# Fitting a Nanobody to the Greasy Face of a DUF6888 Protein

The target is a DUF6888 domain-containing protein from Nostocales, and the binder is a nanobody, a single antibody domain that grips with three loops, CDR1 to CDR3. The site poses a mixed problem. Its centre is oily and wants to be buried, but charged and polar groups sit around it, and each must be paired, left in water or avoided. Treat every structure and binding outcome here as a model's reasonable guess, not a measurement.

Target sequence: MEPTVEQLKELFRLSYLLTKIFLPIYLVRIDERTDDLVILAGNEIEITVDKEGRVGYDQTEFQNNE

Starting binder sequence: QVQLVESGGGLVQAGGSLRLSCVVSGSIDSHHFFGWYRQAPGKQRELVAAITSSGFTGYVDSVKGRFTISKDNAKKTVYLQMNSLKPEDTADYFCNLGSFVNPDENVWGQGTQVTVSS

In silico complex, binder last:
């Protein structure tokens, strides 16, 4: 499964931002069920990028916002 | 519509301490992290410390063990406790509020000057 150009552009932007603010990146993958790009970083940060490059943000442990 | 106001800067002797505050007005529902940046004259602005909405903190190596970033969600305030200050910490310090989702929602404060005398 290969990412789209829009997913790759966001991967670069997000990776640059995450490392710039000292968040370690633990995982980068494509979710085969959704075709989303998934980035796991820092303490429980999950960022998703769909095939159109739309970015989603989720905190998987606390569930206290968004 | 979101505004950031820094305070707490000043003149301090080397080895001293200062606590910077960054007060947020407006809605921050679409924002995900705060950063303290600094800029010395003639230099590029550099990130000093960051804190995410979930409480993860990170620091540039030169301030680890001396500076602590923290937040108070009830007061909508982010702090930078600066201990064991050195002359090389002299700079304008800026609070930044950012978004992983929308880079256009970055917000900057106007800055507070920290001067560390030897």
């Amino acid at each position: 499964m290969e990412p789209t150009v829009e997913q790759l552009k966001e991967l670069f932007r997000l990776s640059y931002l995450l490392t710039k603010i000292f968040l370690p990146i633990y995982l980068v993958r494509i979710d085969e069920r959704t075709d989303d790009l998934v980035i796991l970083a820092g303490n429980e940060i999950e960022i998703t990028v769909d095939k159109e490059g739309r970015v989603g943000y989720d905190q998987t442990e606390f569930q206290n916002n968004e | 519509q979101v505004q950031l106001v820094e305070s707490g800067g000043g003149l301090v002797q080397a080895g001293g301490s200062l606590r910077l505050s960054c007060v947020v007005s407006g809605s921050i529902d679409s924002h995900h992290f705060f950063g303290w940046y600094r800029q010395a004259p003639g230099k590029q602005r550099e990130l000093v410390a960051a804190i995410t909405s979930s409480g993860f903190t990170g620091y540039v190596d030169s301030v680890k063990g001396r500076f602590t970033i923290s937040k108070d969600n009830a007061k909508k305030t982010v702090y930078l406790q600066m201990n064991s200050l050195k002359p090389e910490d002299t700079a304008d310090y800026f609070c930044n509020l950012g978004s992983f989702v929308n880079p256009d929602e970055n917000v900057w404060g106007q800055g507070t000057q920290v001067t560390v005398s030897s």

Residues are numbered sequentially along each chain, not by an antibody scheme. On the target, helices supply L14, L17, L18 and I21, along with charged E10, R13 and K20. Strands add I45, I47, V55, Y57 and Q59, and a loop adds F22 and L23. In the starting design, binder F100 in CDR3 reaches deepest into the oily patch, with F33 (CDR1) and A50 (CDR2) beside it.

Each candidate modifies the best design so far, and its edits are carried forward only if predicted binding improves.

## CDR1 and CDR2 over the oily helix

The first candidate is F33R + S99G. Binder F33 lies against target L17 and I21, while S99, in CDR3, makes only slight contact with R13 and L17. Under F33R + S99G, the predicted affinity of this binder moves downward. The model offers no pose it trusts, so the new contacts are unknown. A likely reason is that arginine brings positive charge to an oily surface, though S99G may contribute. The starting design stays in place.

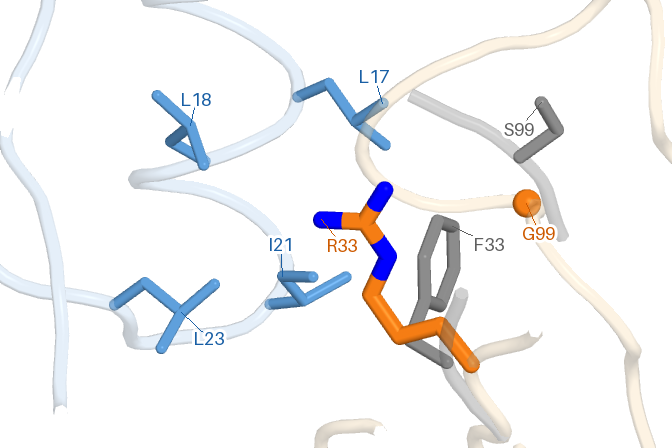
F33R + S99G laid onto the earlier pose, with the old side chains in gray, the new ones in orange and target residues L17, L18, I21 and L23 in blue. These views use one predicted model apiece and draw its polar contacts as dashes; a bond that most other predictions lack is treated as absent in the text.

Next comes E105G, near the end of CDR3, where E105 has no steady contact with the target. Binding by the E105G variant is predicted to resemble that of the running best. Glycine touches nothing either, so there is probably little to lose by removing the acid. The edit is not kept.

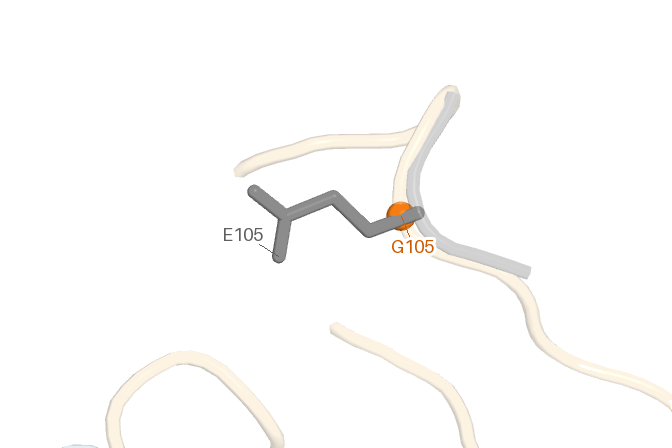
E105G, at a position with no target residue close enough to be drawn.

The next candidate combines F33I + S54L + F100Q. F33 covers L17 and I21; the S54 side chain hydrogen-bonds to the backbone of target N43; and F100 packs against L17, L18, I21, L23, I47 and Y57 while its backbone hydrogen-bonds to R13. With these edits, the binder likely ranks below the running best. No reliable pose emerges. Polar glutamine is probably a poor substitute for phenylalanine among so many oily neighbours, but three edits arrive together and the blame cannot be divided. The starting design remains the base.

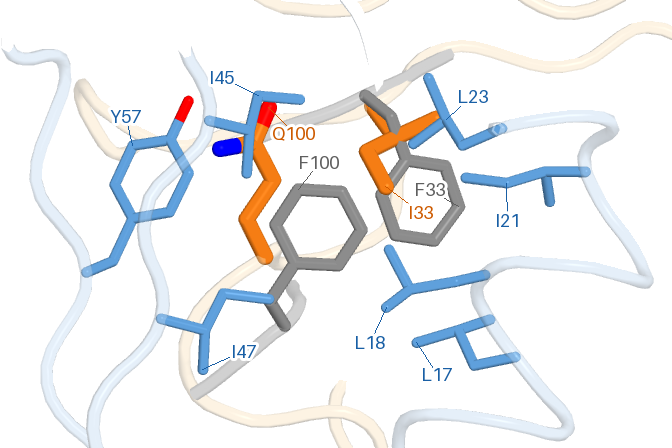
F33I and F100Q laid onto the earlier pose, near target residues L17, L18, I21, L23, I45, I47 and Y57.

T52F + G58M + Y59W enlarges three CDR2 side chains at once. T52 packs against target L23 and I45, while G58 and Y59 only graze F22. If T52F + G58M + Y59W is introduced, the predicted verdict for binding is a large impairment. The model cannot place this variant confidently. The added bulk may simply not fit, but which edit matters most is unresolved. None is carried forward.

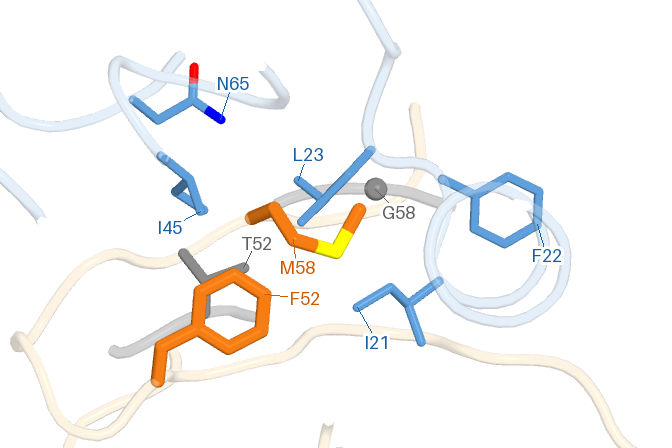
T52F and G58M, near target residues I21, F22, L23, I45 and N65.

F33L tests CDR1 alone, at the residue that packs on L17 and I21. After F33L, the predicted affinity for the target is lower. Again there is no dependable pose. Leucine is oily too, so oiliness alone seems insufficient here; the larger, flat aromatic ring of phenylalanine probably covers the helix better. F33 stays.

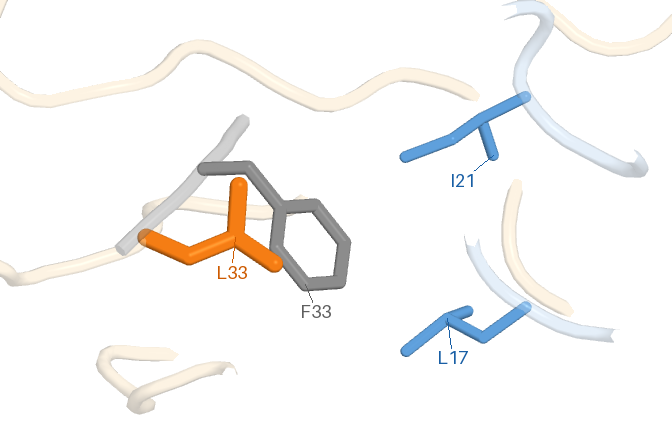
F33L, facing target residues L17 and I21.

## The CDR3 flank and the polar rim

E105F returns to the CDR3 position that has no steady target contact. Under E105F, the predicted affinity moves upward. F105 does not touch the target either. Elsewhere, H31 now packs on target Y57 in place of H32, and F100 loses its contact with L23. These shifts do not clearly explain the gain. Nor does loss of negative charge, since E105G removes the same charge without a predicted benefit. E105F joins the best design so far.

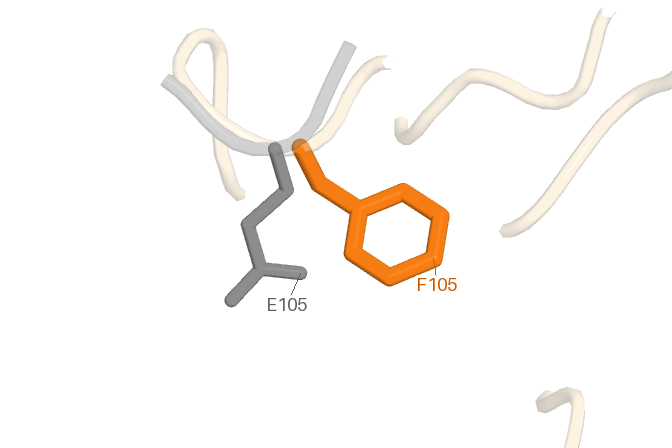
E105F, with no target residue close enough to be drawn.

G98E places an acid at the start of CDR3, where G98 has no steady contact. Binding by the G98E variant is predicted to surpass that of the running best. E98 forms a salt bridge with target K20. Framework residues join in: Y37 hydrogen-bonds to K20 and L47 packs against it, although T52 gives up L23. Opposite charges meeting is the likely reason. G98E is kept alongside E105F.

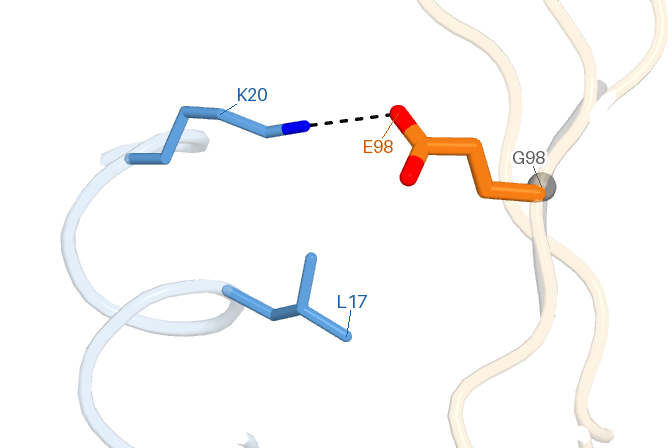
G98E, with target residues L17 and K20.

V101F enlarges a CDR3 side chain that packs on target V55. With V101F, the binder likely ranks far below the running best. F101 still packs on V55 and also reaches Y57, so the listed contacts do not explain the loss. Crowding from the larger ring is possible, but unproven. V101 stays.

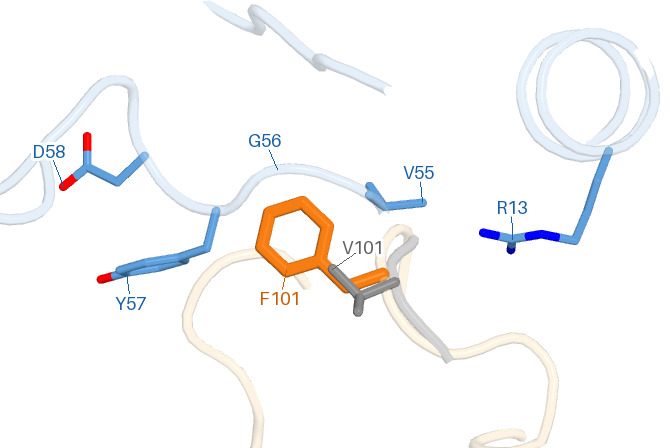
V101F, near target residues R13, V55, G56, Y57 and D58.

D29Q + T52I + S53A spans CDR1 and CDR2. D29 has no steady target contact, T52 packs on I45, and S53 hydrogen-bonds to Q59. If D29Q + T52I + S53A is introduced, the predicted verdict for binding is improvement. I52 packs on both L23 and I45, while A53 merely brushes Q59 and Q29 stays clear of the target. Oily isoleucine plausibly suits its oily neighbours, enough to offset the lost hydrogen bond, but the three edits are not separated. All three are carried forward.

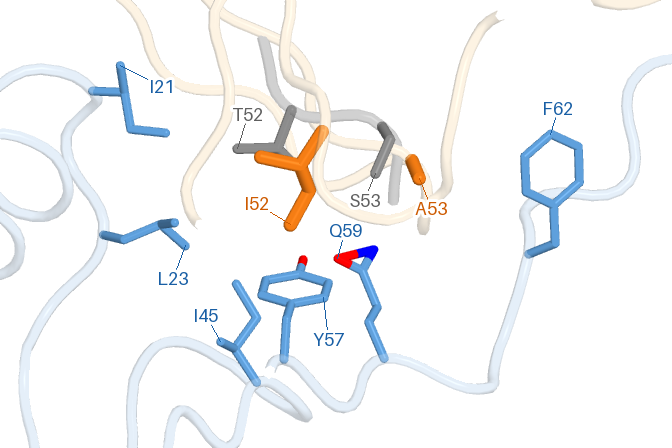
T52I and S53A, near target residues I21, L23, I45, Y57, Q59 and F62.

## The centre of CDR3 and its neighbours

F100R changes the most buried contact. In the current best design, F100 packs on L18, I21, I47 and Y57, and its backbone hydrogen-bonds to R13. After F100R, the predicted affinity for the target is much lower. The pose shifts. R100 gains salt bridges with E10 and D58, a hydrogen bond to Y57 and packing on L14, L17 and V55, but the backbone bond to R13 goes, as do F33's contact with I21 and I52's with L23 and I45. The new charge pairs probably cannot repay the disrupted oily packing. F100 stays.

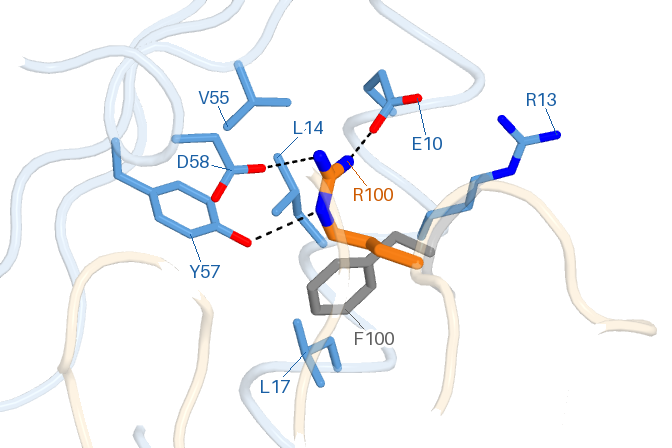
F100R, with the old binder laid onto the new pose, near target residues E10, R13, L14, L17, V55, Y57 and D58.

A50M lengthens a small CDR2 side chain that packs on I21. Under A50M, the predicted affinity moves downward. M50 touches more of the target, adding F22 and L23 to I21, yet the pose shifts, and Y37 and L47 both lose K20. The longer side chain probably pushes its neighbours out of place. A50 is retained.

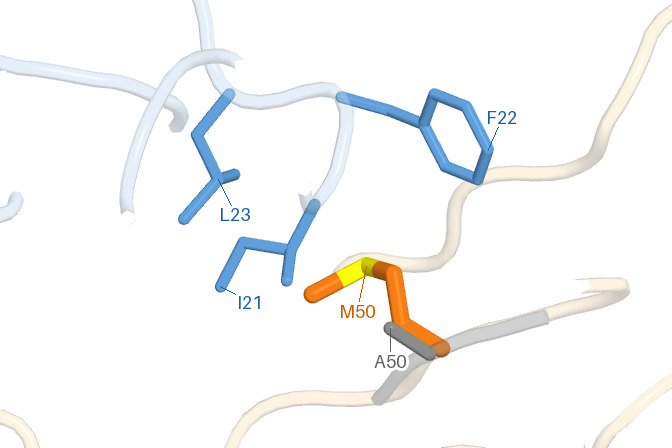
A50M, near target residues I21, F22 and L23.

H31G strips the side chain from a CDR1 residue that packs on Y57. Binding by the H31G variant is predicted to trail that of the running best. G31 only grazes Y57. F100 gains L17, while F56 loses F22. Losing histidine's ring against the tyrosine is the likely cost. H31 stays.

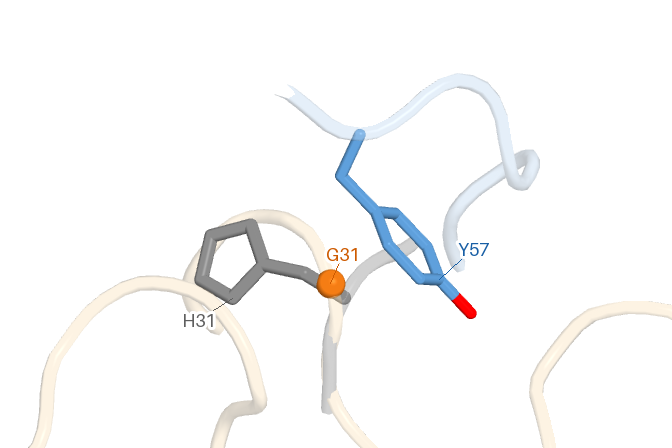
H31G, beside target residue Y57.

S30H + F100I pairs a CDR1 edit with one at the central phenylalanine. S30 makes slight contact with Y57 and Q59; F100 has the packing and backbone bond described above. With S30H + F100I, the binder likely ranks far below the running best. The H30 side chain gains a hydrogen bond to the backbone of Y57, and I100 keeps its own backbone bond to R13, but of F100's packing partners only Y57 remains. Isoleucine is oily yet smaller, and probably fills the site less well, though S30H may share the blame. Neither edit is kept.

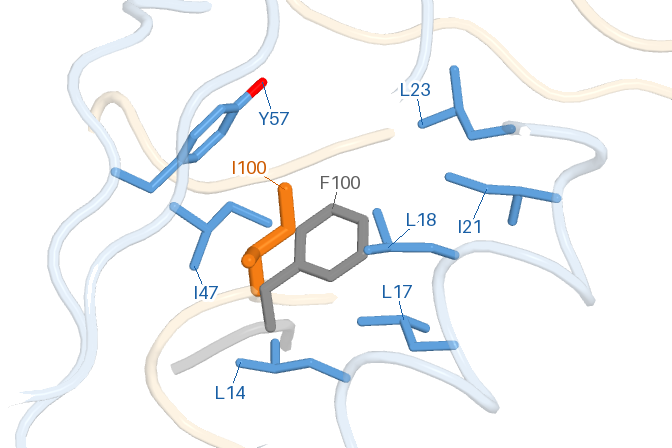
F100I, near target residues L14, L17, L18, I21, L23, I47 and Y57.

S30R + S54N works at the polar rim. S30 lightly touches Y57 and Q59, while S54 hydrogen-bonds to E44 and packs on Q59. If S30R + S54N is introduced, the predicted verdict for binding is no change. R30 keeps the same light touches and N54 still packs on Q59, but the bond to E44 is gone. That bond may be worth little at this edge, unless the other edit offsets its loss. The best design so far is unchanged.

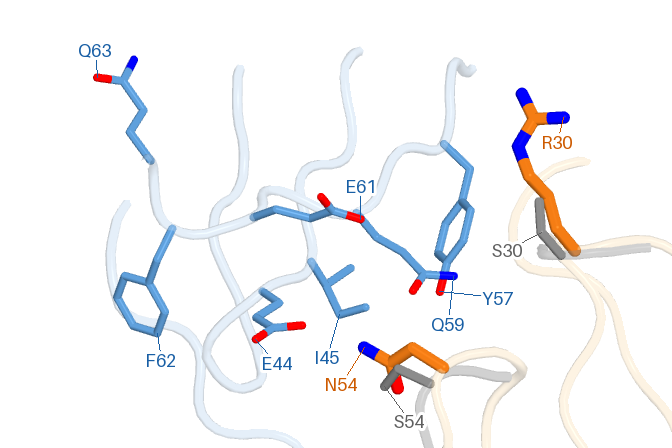
S30R and S54N, near target residues E44, I45, Y57, Q59, E61, F62 and Q63.

A50L offers another larger oily side chain where alanine packs on I21. After A50L, the predicted affinity for the target is far lower. No pose is trustworthy. As with A50M, the space here is probably too tight for added bulk. A50 stays.

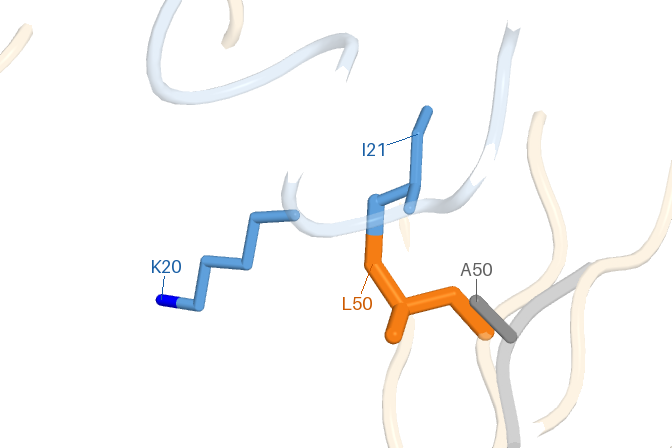
A50L, near target residues K20 and I21.

H31W swaps the histidine on Y57 for a much larger aromatic residue. Under H31W, the predicted affinity falls sharply. The pose shifts, and W31 only skims Q59. Tryptophan is probably too bulky to take histidine's place. H31 stays.

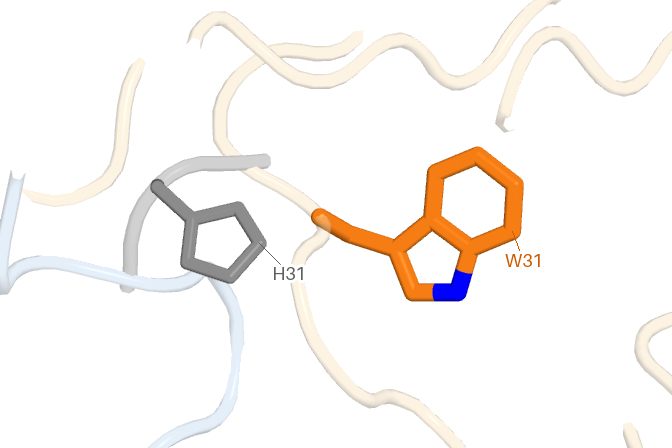
H31W, with the old binder laid onto the new pose and no target residue close enough to be drawn.

## The outer edge and the charged corner

Y59L + D104G changes two residues with little direct role: Y59 grazes F22, and D104 has no steady contact. Binding by the Y59L + D104G variant is predicted to surpass that of the running best. L59 still grazes F22 and G104 touches nothing. Elsewhere, the S99 backbone gains a hydrogen bond to R13 and F100 packs on L17, while I52 loses L23 and I45. The gains at CDR3 may outweigh that loss, but the contacts do not show which edit is responsible. Both are carried forward.

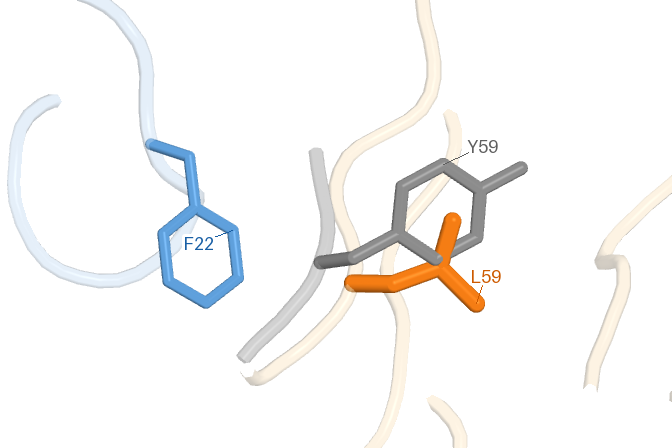
Y59L, beside target residue F22.

L59M + E98I revisits both areas. L59 grazes F22, and E98 holds its salt bridge with K20. With L59M + E98I, the binder likely ranks far below the running best. M59 still grazes F22 and V60 now packs on it, while I98 packs on L17 but can no longer pair with K20's charge. Losing that pairing is the likeliest reason, though L59M is not ruled out. Neither edit is kept.

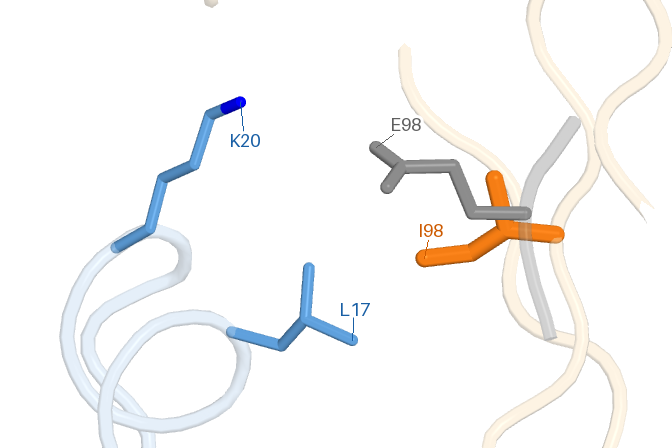
E98I, near target residues L17 and K20.

## The finished design

The overall best design carries D29Q, T52I, S53A, Y59L, G98E, D104G and E105F. It is predicted to bind far better than the starting design, and the model is confident of its interface.

Final binder sequence: QVQLVESGGGLVQAGGSLRLSCVVSGSIQSHHFFGWYRQAPGKQRELVAAIIASGFTGLVDSVKGRFTISKDNAKKTVYLQMNSLKPEDTADYFCNLESFVNPGFNVWGQGTQVTVSS

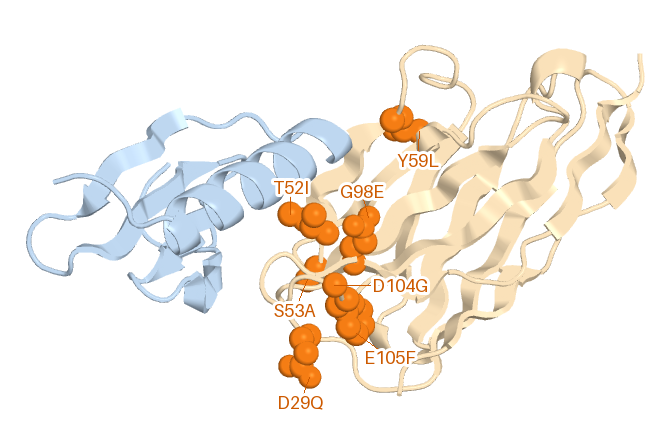
The whole final complex, with the target in pale blue, the binder in pale orange and the side chains that differ from the start as orange spheres.

## What this target wants from a binder

The predictions favor a large aromatic side chain at the centre. Binder F100 covers L14, L17, L18, I21, I47 and Y57, and its backbone bonds to R13. Arginine alone is predicted to do much worse there, and glutamine and isoleucine also fare badly, though in combinations. F33 supports it on L17 and I21; leucine alone is predicted to be weaker, and neither isoleucine nor arginine helps in its combination.

Around that core, size matters. Position 50 favors small alanine against I21, since both longer oily side chains are predicted to hurt. Position 31 favors histidine on Y57: glycine gives too little, tryptophan apparently too much. At 101, valine is preferred to phenylalanine.

The clearest charge lesson is at position 98, where an acid meets K20. Adding it alone is predicted to help; replacing it with isoleucine, alongside L59M, coincides with a large loss.

Other advice is less certain. Phenylalanine at 105 is favored without touching the target, and the benefits of the edits at 29, 52, 53, 59 and 104 cannot be assigned individually. Overall, the predictions favor keeping the aromatic core, pairing K20 with an acid, and avoiding extra bulk in tight places, even when it promises more contacts.